Designing a nanobody against a heavy metal transport/detoxification protein

The target is a heavy metal transport/detoxification protein from Aquificaceae.

Target sequence: MREIRLKVEGMTCQHCVQRVRTALLQVEGVSWVDVNLEEGTVTVKVEDNVPLESLREAIESYNYRVAGEV

Starting nanobody sequence: QVQLVESGGGLVQAGGSLRLSCAASGSTDSLISEGWYRQAPGKERELVAAINILGDGIYYADSVKGRFTISRDNAKNTVYLQMNSLKPEDTAVYYCAAQSISAFDFYWGQGTQVTVSS

Co-folded model of the target and the binder:
Amino acid sequence: MREIRLKVEGMTCQHCVQRVRTALLQVEGVSWVDVNLEEGTVTVKVEDNVPLESLREAIESYNYRVAGEV
Amino acid sequence: QVQLVESGGGLVQAGGSLRLSCAASGSTDSLISEGWYRQAPGKERELVAAINILGDGIYYADSVKGRFTISRDNAKNTVYLQMNSLKPEDTAVYYCAAQSISAFDFYWGQGTQVTVSS
Repeated sequence: MREIRLKVEGMTCQHCVQRVRTALLQVEGVSWVDVNLEEGTVTVKVEDNVPLESLREAIESYNYRVAGEV
Repeated sequence: QVQLVESGGGLVQAGGSLRLSCAASGSTDSLISEGWYRQAPGKERELVAAINILGDGIYYADSVKGRFTISRDNAKNTVYLQMNSLKPEDTAVYYCAAQSISAFDFYWGQGTQVTVSS
């Protein structure tokens, strides 16, 4: 299990936070999600076998952009 | 609409064990993930363990791996933290927390004190 921290662009409000958190928590192997709206970062606790691409797809399906891992 | 009630804290000697419980009530169908945070005096609150309600994701902080086990009884809507091989450094207030599809913030319990004496 590991922690992945992503820089995410386009999150502007608390509804964005809820949307991103809910989307990531439905990815198999994700156990906890913490969104920092002020920094524009998302921290994900996830099983080692879950590819970063799965997290990126969940976030970007709502038209946010994953700028990279931080 | 969700209430979390912790129990099981107390005073224990180093090397001992405690089992914390977190009973959830209310609109529990909206919960997706549950976990345990702890906060020692003068320290930042840290996520210690977390479990996805579906059981397909579990997290432990490095400081507790191999000593703590998180589990869930779905029938009772209760999450447990089995704490073995306790160290004085584990002394903290332990908070149950939950993430929901319907809430902007986490749900939090009131906290239970765990004190490990040397």

All structures here are models, and the effects on binding are computed estimates that have not been tested in the lab.

So here's the deal with the p.Ile101Ser variant (numbering runs sequentially along each chain): it is predicted to bind better than the starting design. In CDR3, the binder's Ile101 rests against target Thr22 while its backbone hydrogen-bonds to target Gln18. Serine keeps the bond and gives up the packing, so the contacts don't explain the gain. This variant becomes the incumbent, the design that gets built on and compared against.

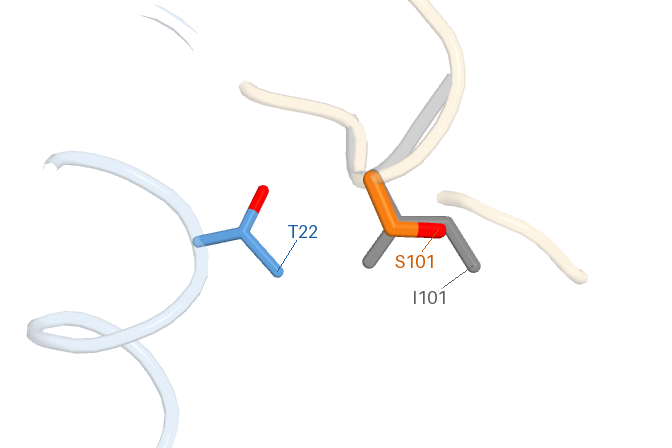
The p.Ile101Ser change beside target Thr22, with the old side chain in gray, the new one in orange and the target in blue. Dashes in these pictures mark polar contacts in a single prediction; the text follows the consensus of the predictions, so the two can differ.

For p.Ser33Arg/p.Asp56Asn/p.Ala97Leu/p.Ala103Ser, predicted affinity versus the incumbent is far lower. No reliable complex emerges, so only the old contacts offer clues. The binder's Ser33 in CDR1 and Ala97 in CDR3 both sit against target Trp32, and the serine also hydrogen-bonds to the backbone of target Ser31. Larger side chains plausibly crowd the tryptophan, though the changes at binder positions 56 and 103 could also contribute.

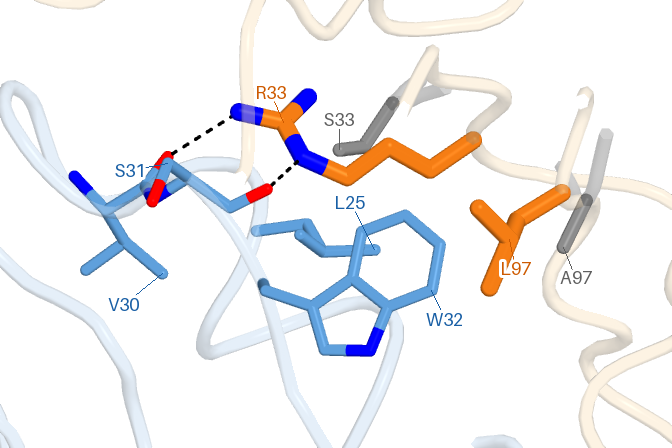
The p.Ser33Arg and p.Ala97Leu changes with target Leu25, Val30, Ser31 and Trp32.

The predicted affinity of p.Asp56Ser classes as improved. The binder's Asp56, in CDR2, hydrogen-bonds to the backbone of target Gly29 but puts a negative charge near target Glu28. Serine only grazes this patch, so relief of charge repulsion is a likely explanation. Elsewhere, binder Ile32 gains contact with target Thr22 and binder Asn52 bonds to the backbone of target Leu25, while binder Ile58 loses its backbone bond to target Glu47. This is the new incumbent.

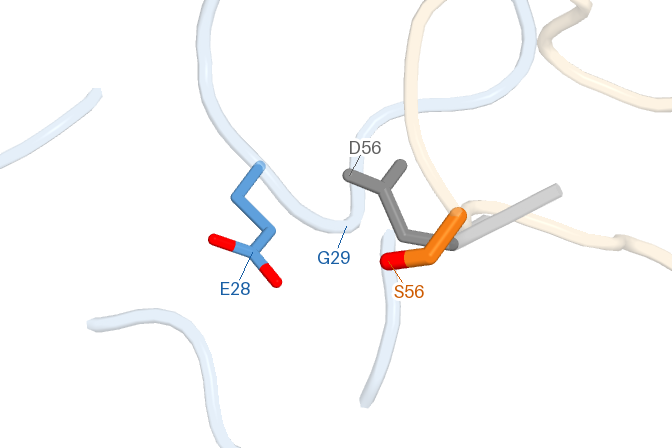
The p.Asp56Ser change next to target Glu28 and Gly29.

All told, the p.Gly35Val variant is expected to bind far more weakly. The binder's Gly35, in CDR1, lies just within reach of target Trp32, and with valine there the nanobody cannot be placed with confidence. Glycine has no side chain, so its faint contact may mark a spot with no room for a branched residue. The incumbent stays.

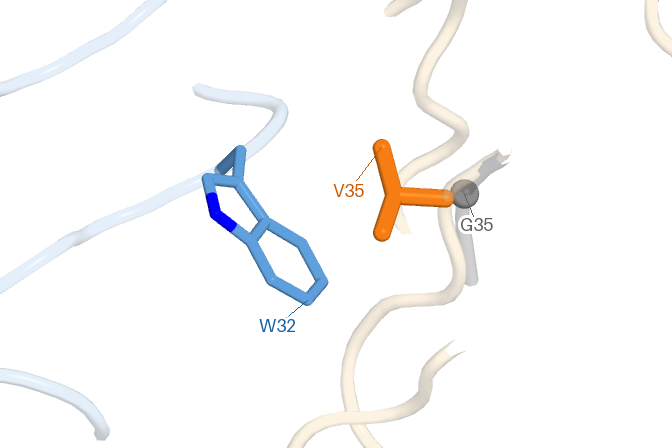
The p.Gly35Val change beside target Trp32.

Compared with the incumbent, p.Ser100Ala is predicted to roughly preserve affinity. The binder's Ser100, in CDR3, brushes target Arg21 and Thr22, and alanine brushes only the arginine. The hydroxyl seems to contribute little, and the change is not carried forward.

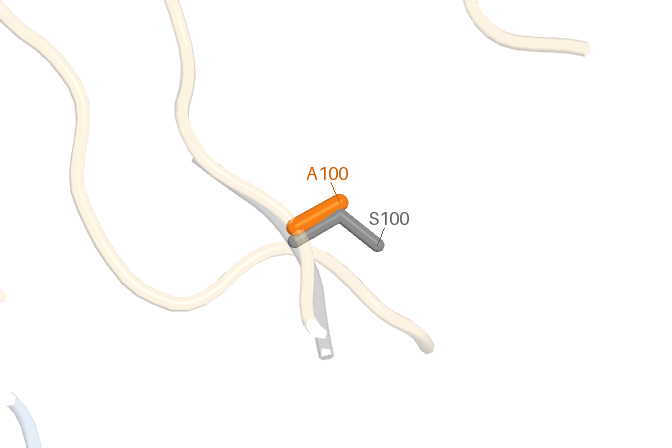
The p.Ser100Ala change, with no target residue near enough to draw.

Introduce p.Ile32Arg/p.Leu54Gln/p.Tyr59Val/p.Phe104Ser and what you get is a steep decline in predicted binding. The binder's Ile32 leans on Thr22 and Leu25 of the target helix, whereas arginine hardly reaches the leucine. Binder Gln99 also loses target Leu25, and binder Ser101 loses its bond to target Gln18. Binder position 54 has no lasting contact either way.

There are gains too: binder Val59 adds contacts with target Ser31, Val46 and Glu47, and binder Ser104 hydrogen-bonds to target Gln14. A loosened hold on the helix may outweigh them, but no single change can be blamed. The set is dropped.

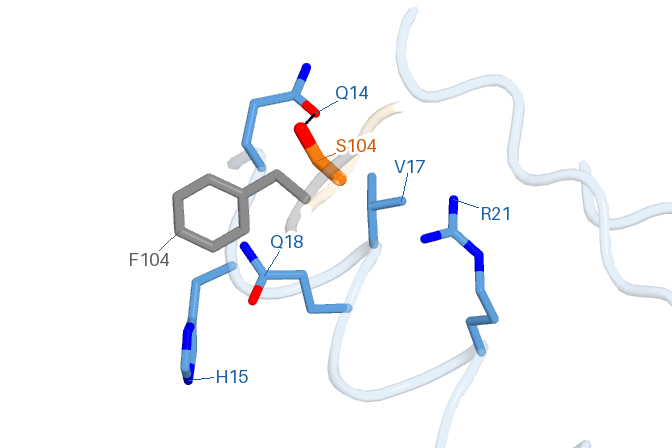
The p.Phe104Ser change with target Gln14, His15, Val17, Gln18 and Arg21.

Here's the deal with p.Ala103Ser: it is predicted to bind about as well as the incumbent. This CDR3 residue hydrogen-bonds to target Arg21 through its backbone both before and after, which is probably why an added hydroxyl matters little. The incumbent keeps alanine.

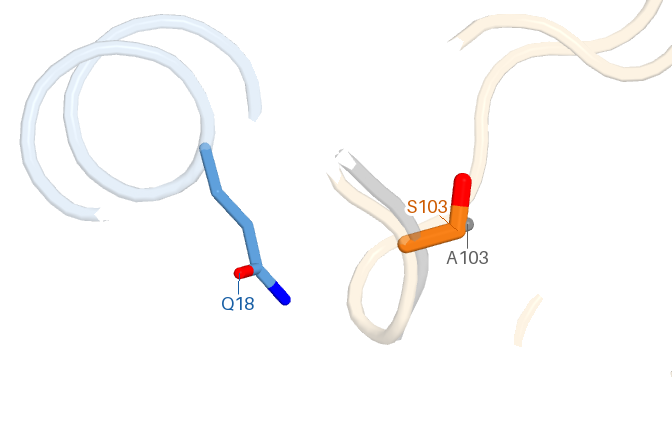
The p.Ala103Ser change near target Gln18.

With p.Glu34Leu/p.Tyr59Ile/p.Ala97Met, computed affinity comes out far below the incumbent's. Beforehand, binder Glu34 skims target Trp32, binder Ala97 sits against it, and binder Tyr59 in CDR2 lies along target Met1 and Lys45. The variant has no dependable bound arrangement. Methionine may overfill position 97, as suspected for leucine, but losing the tyrosine ring or the glutamate could matter as much. Nothing is kept.

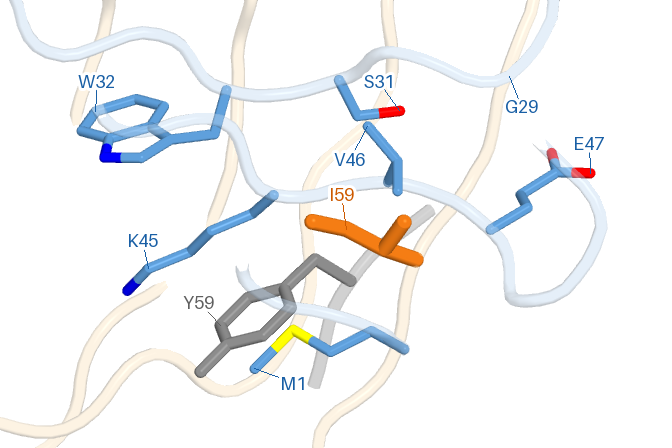
The p.Tyr59Ile change among target residues including Met1, Trp32, Lys45 and Glu47.

Predicted affinity for p.Gly35Asp/p.Gly57Ala/p.Tyr59Phe classes as severely compromised. The modeled complex is too uncertain to read. Aspartate puts bulk and charge at binder position 35, beside target Trp32, which fits the crowding inferred for valine. However, the binder also gains a methyl at position 57, near target Gly29 to Ser31, and loses the hydroxyl of Tyr59, so the cause stays open. The incumbent stands.

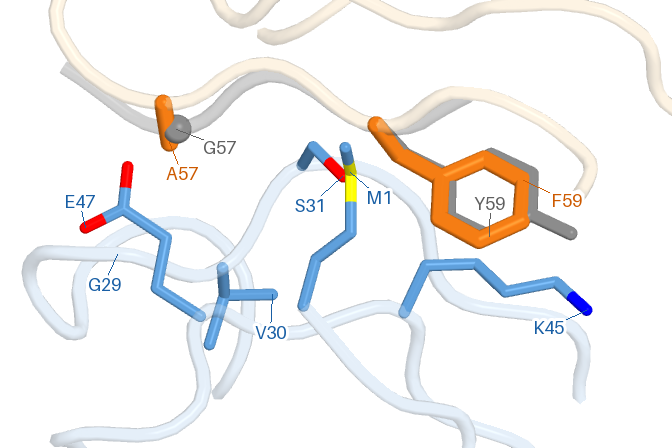
The p.Tyr59Phe and p.Gly57Ala changes laid onto the earlier design's pose, with target Met1, Gly29, Val30, Ser31, Lys45 and Glu47.

All told, p.Ser33Val is modeled as binding much more weakly. Valine lacks the hydroxyl that lets binder Ser33 bond to the backbone of target Ser31, and it adds a branch beside target Trp32. No convincing complex results. Since this change comes alone, it suggests that the site needs serine's small size, its hydrogen bond or both. Serine stays.

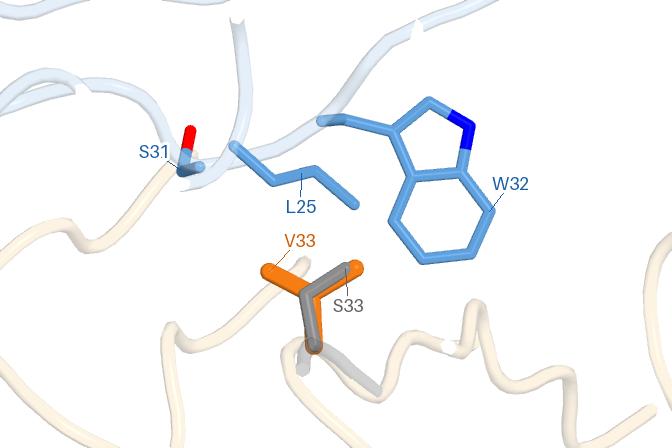
The p.Ser33Val change with target Leu25, Ser31 and Trp32.

Relative to the incumbent, p.Tyr59Pro is predicted to reduce affinity sharply. Proline removes the aromatic ring that lies against target Met1 and Lys45, and it also restricts the binder's backbone and takes away an amide hydrogen. Lost packing or a distorted CDR2 could be responsible, and without a trustworthy pose the two can't be separated. The change is discarded.

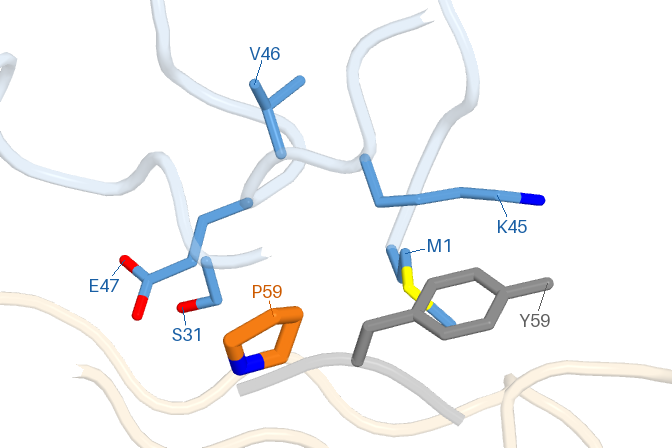
The p.Tyr59Pro change with target Met1, Ser31, Lys45, Val46 and Glu47.

Put in p.Ile32Met/p.Ile58Tyr/p.Gln99Arg/p.Phe104Glu and you get a large drop in expected binding. The binder's Gln99, in CDR3, spans the target's helix and strand, touching Arg21, Leu25 and Trp32 and bonding to the backbone of Val33. Arginine there might fit poorly and repel target Arg21. That is only a guess, because the variant's placement is unresolved and the other changes also alter residues facing the target. The incumbent holds.

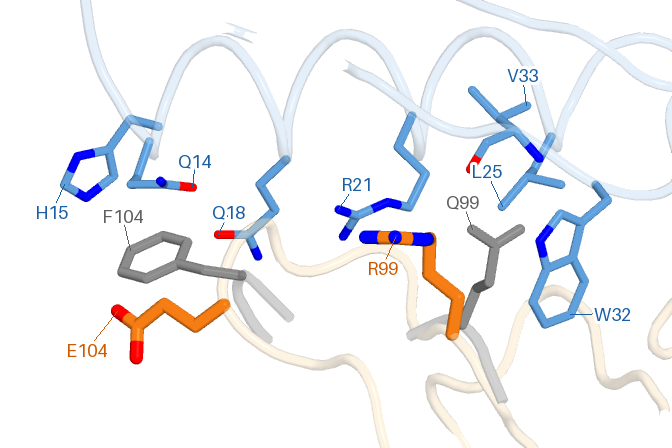
The p.Gln99Arg and p.Phe104Glu changes laid onto the earlier design's pose, with target residues including Gln14, Gln18, Arg21, Leu25 and Trp32.

The deal with p.Asp105Glu is that predicted binding stays about the same. The binder's Asp105, in CDR3, makes only glancing contact with target Arg21. A longer acid might seem able to reach a salt bridge, but glutamate makes no persistent target contact. It is not adopted.

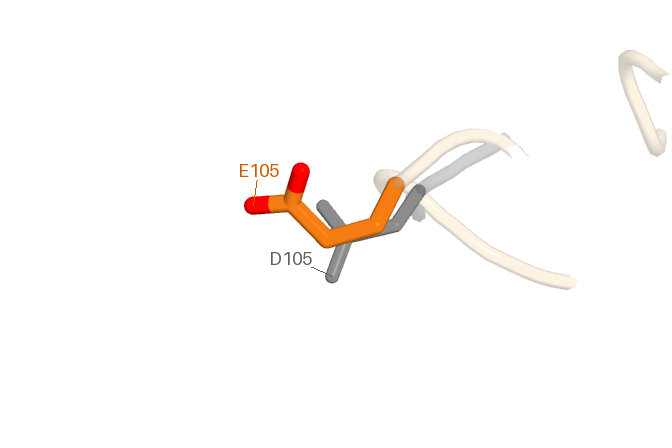
The p.Asp105Glu change, with no target residue within drawing range.

For p.Ser33Trp/p.Ser56Arg/p.Gln99Gly/p.Ala103Glu, modeled affinity is far lower than the incumbent's. Tryptophan puts a large ring where binder Ser33 meets target Ser31 and Trp32, and glycine removes the side chain with which binder Gln99 spans the site. Either could be damaging, but there is no credible complex to inspect and the other changes are not separated out. The set is left behind.

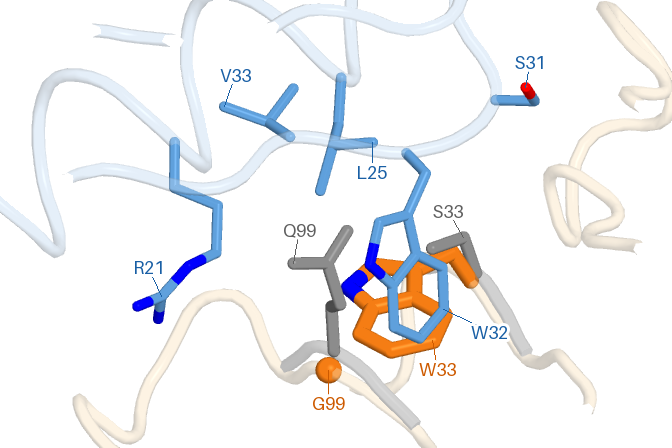
The p.Ser33Trp and p.Gln99Gly changes laid onto the earlier design's pose, with target Arg21, Leu25, Ser31, Trp32 and Val33.

Computed affinity for p.Ile32Glu/p.Ser56Met/p.Phe104Tyr falls in the improved class. Binder Glu32 keeps the contacts with target Thr22 and Leu25 that arginine largely lost, and adds a hydrogen bond to the threonine. Binder Met56, still uncharged, bonds backbone to backbone with target Gly29. Binder Tyr104 trades target His15 and Gln18 for Val17, while keeping Gln14 and the backbone bond to Arg21.

The backbone of binder Ser100 now bonds to target Arg21 as well, though binder Gln99 loses target Leu25. The added hydrogen bonds may explain the gain, but the credit belongs to the set, which becomes the incumbent.

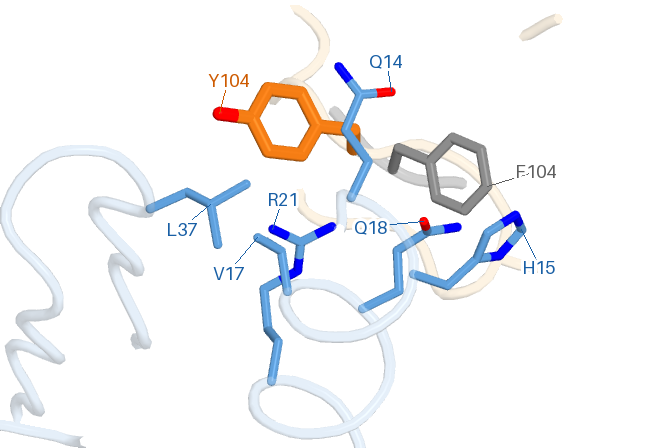
The p.Phe104Tyr change with target Gln14, His15, Val17, Gln18, Arg21 and Leu37.

Taken together, p.Gly55Arg/p.Gly57Ser/p.Ile58Thr/p.Phe106Asn is predicted to bind more strongly. The old CDR2 residues scarcely meet the target. Now binder Arg55 forms a salt bridge with target Glu28 and bonds to the backbone of target Gln26. Binder Ser57 nestles against target Gly29 and bonds to the backbone of target Val30, and the backbones of binder Ser57 and Thr58 bond to target Ser31.

In CDR3, Asn106 gives up most of the phenylalanine's contact with target Trp32 and Asp34. The new polar contacts plausibly make up for that, although no change is tested alone. All four go into the new incumbent.

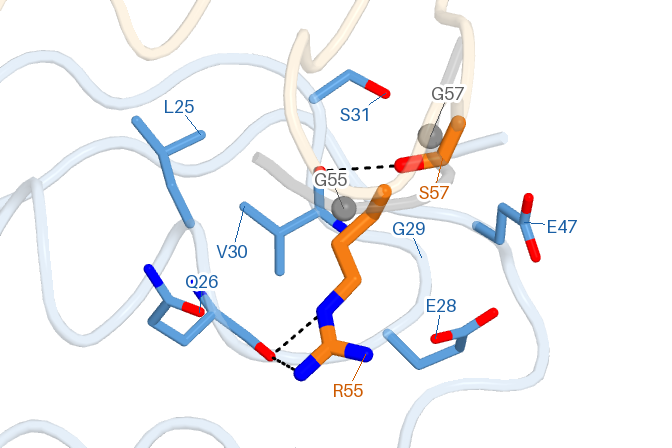
The p.Gly57Ser and p.Gly55Arg changes with target residues including Gln26, Glu28, Gly29, Val30 and Ser31.

Against the incumbent, p.Leu31Ile/p.Ala103Ser/p.Tyr104Ser is predicted to leave affinity about where it is. Binder position 31 has no stable target contact, and the backbones at 103 and 104 still bond to target Arg21. Binder Ser104 keeps contact with target Gln14 and Val17 and adds a hydrogen bond to the glutamine, suggesting that a ring is dispensable here. Elsewhere, binder Ser57 shifts its bond from target Val30 to Gly29, and binder Tyr60 loses target Met1. The changes are not kept.

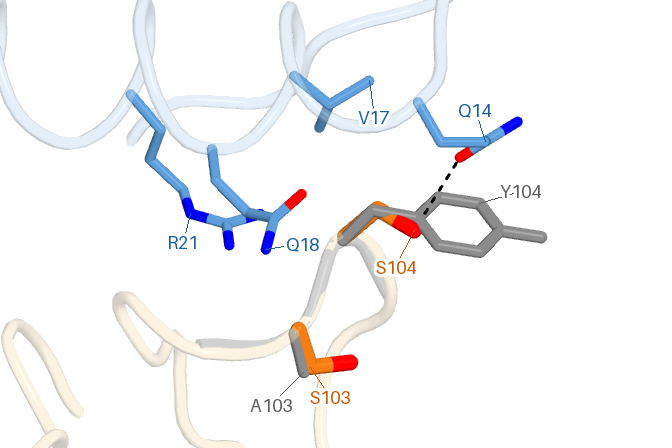
The p.Tyr104Ser and p.Ala103Ser changes with target Gln14, Val17, Gln18 and Arg21.

The best design overall is p.Ile32Glu/p.Gly55Arg/p.Asp56Met/p.Gly57Ser/p.Ile58Thr/p.Ile101Ser/p.Phe104Tyr/p.Phe106Asn. It is predicted to bind far better than the starting nanobody, with a confidently modeled interface.

Final sequence: QVQLVESGGGLVQAGGSLRLSCAASGSTDSLESEGWYRQAPGKERELVAAINILRMSTYYADSVKGRFTISRDNAKNTVYLQMNSLKPEDTAVYYCAAQSSSAYDNYWGQGTQVTVSS

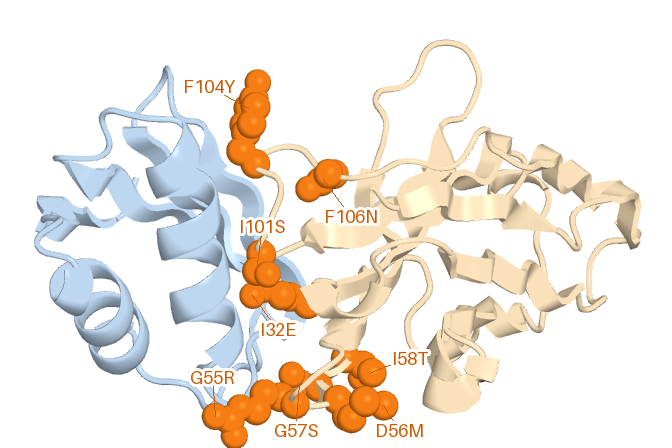
The whole final complex, with the target in pale blue, the binder in pale orange and side chains that differ from the start as orange spheres.

The predictions favor a close fit around target Trp32, supplied by binder Ser33, Tyr37, Leu47, Ala50, Ala97 and Gln99. Single changes support keeping the binder's small, polar Ser33 and its neighboring Gly35. The case for a small Ala97 and a hydrogen-bonding Gln99 rests on combined changes, while Tyr37, Leu47 and Ala50 are never varied. Binder Tyr59 is also worth keeping against target Met1 and Lys45, though only proline is tried there alone.

Along the target helix, they favor a side chain at binder position 32 that reaches target Thr22 and Leu25, serine over isoleucine at 101, and a CDR3 backbone that bonds to target Arg21, with some side-chain freedom at 100, 103, 104 and 105. Near target Glu28, they favor an uncharged binder residue 56 and, as part of a combined change, a positive Arg55 with polar Ser57 and Thr58. What they disfavor is extra bulk beside target Trp32, proline at binder position 59 and an acid facing target Glu28.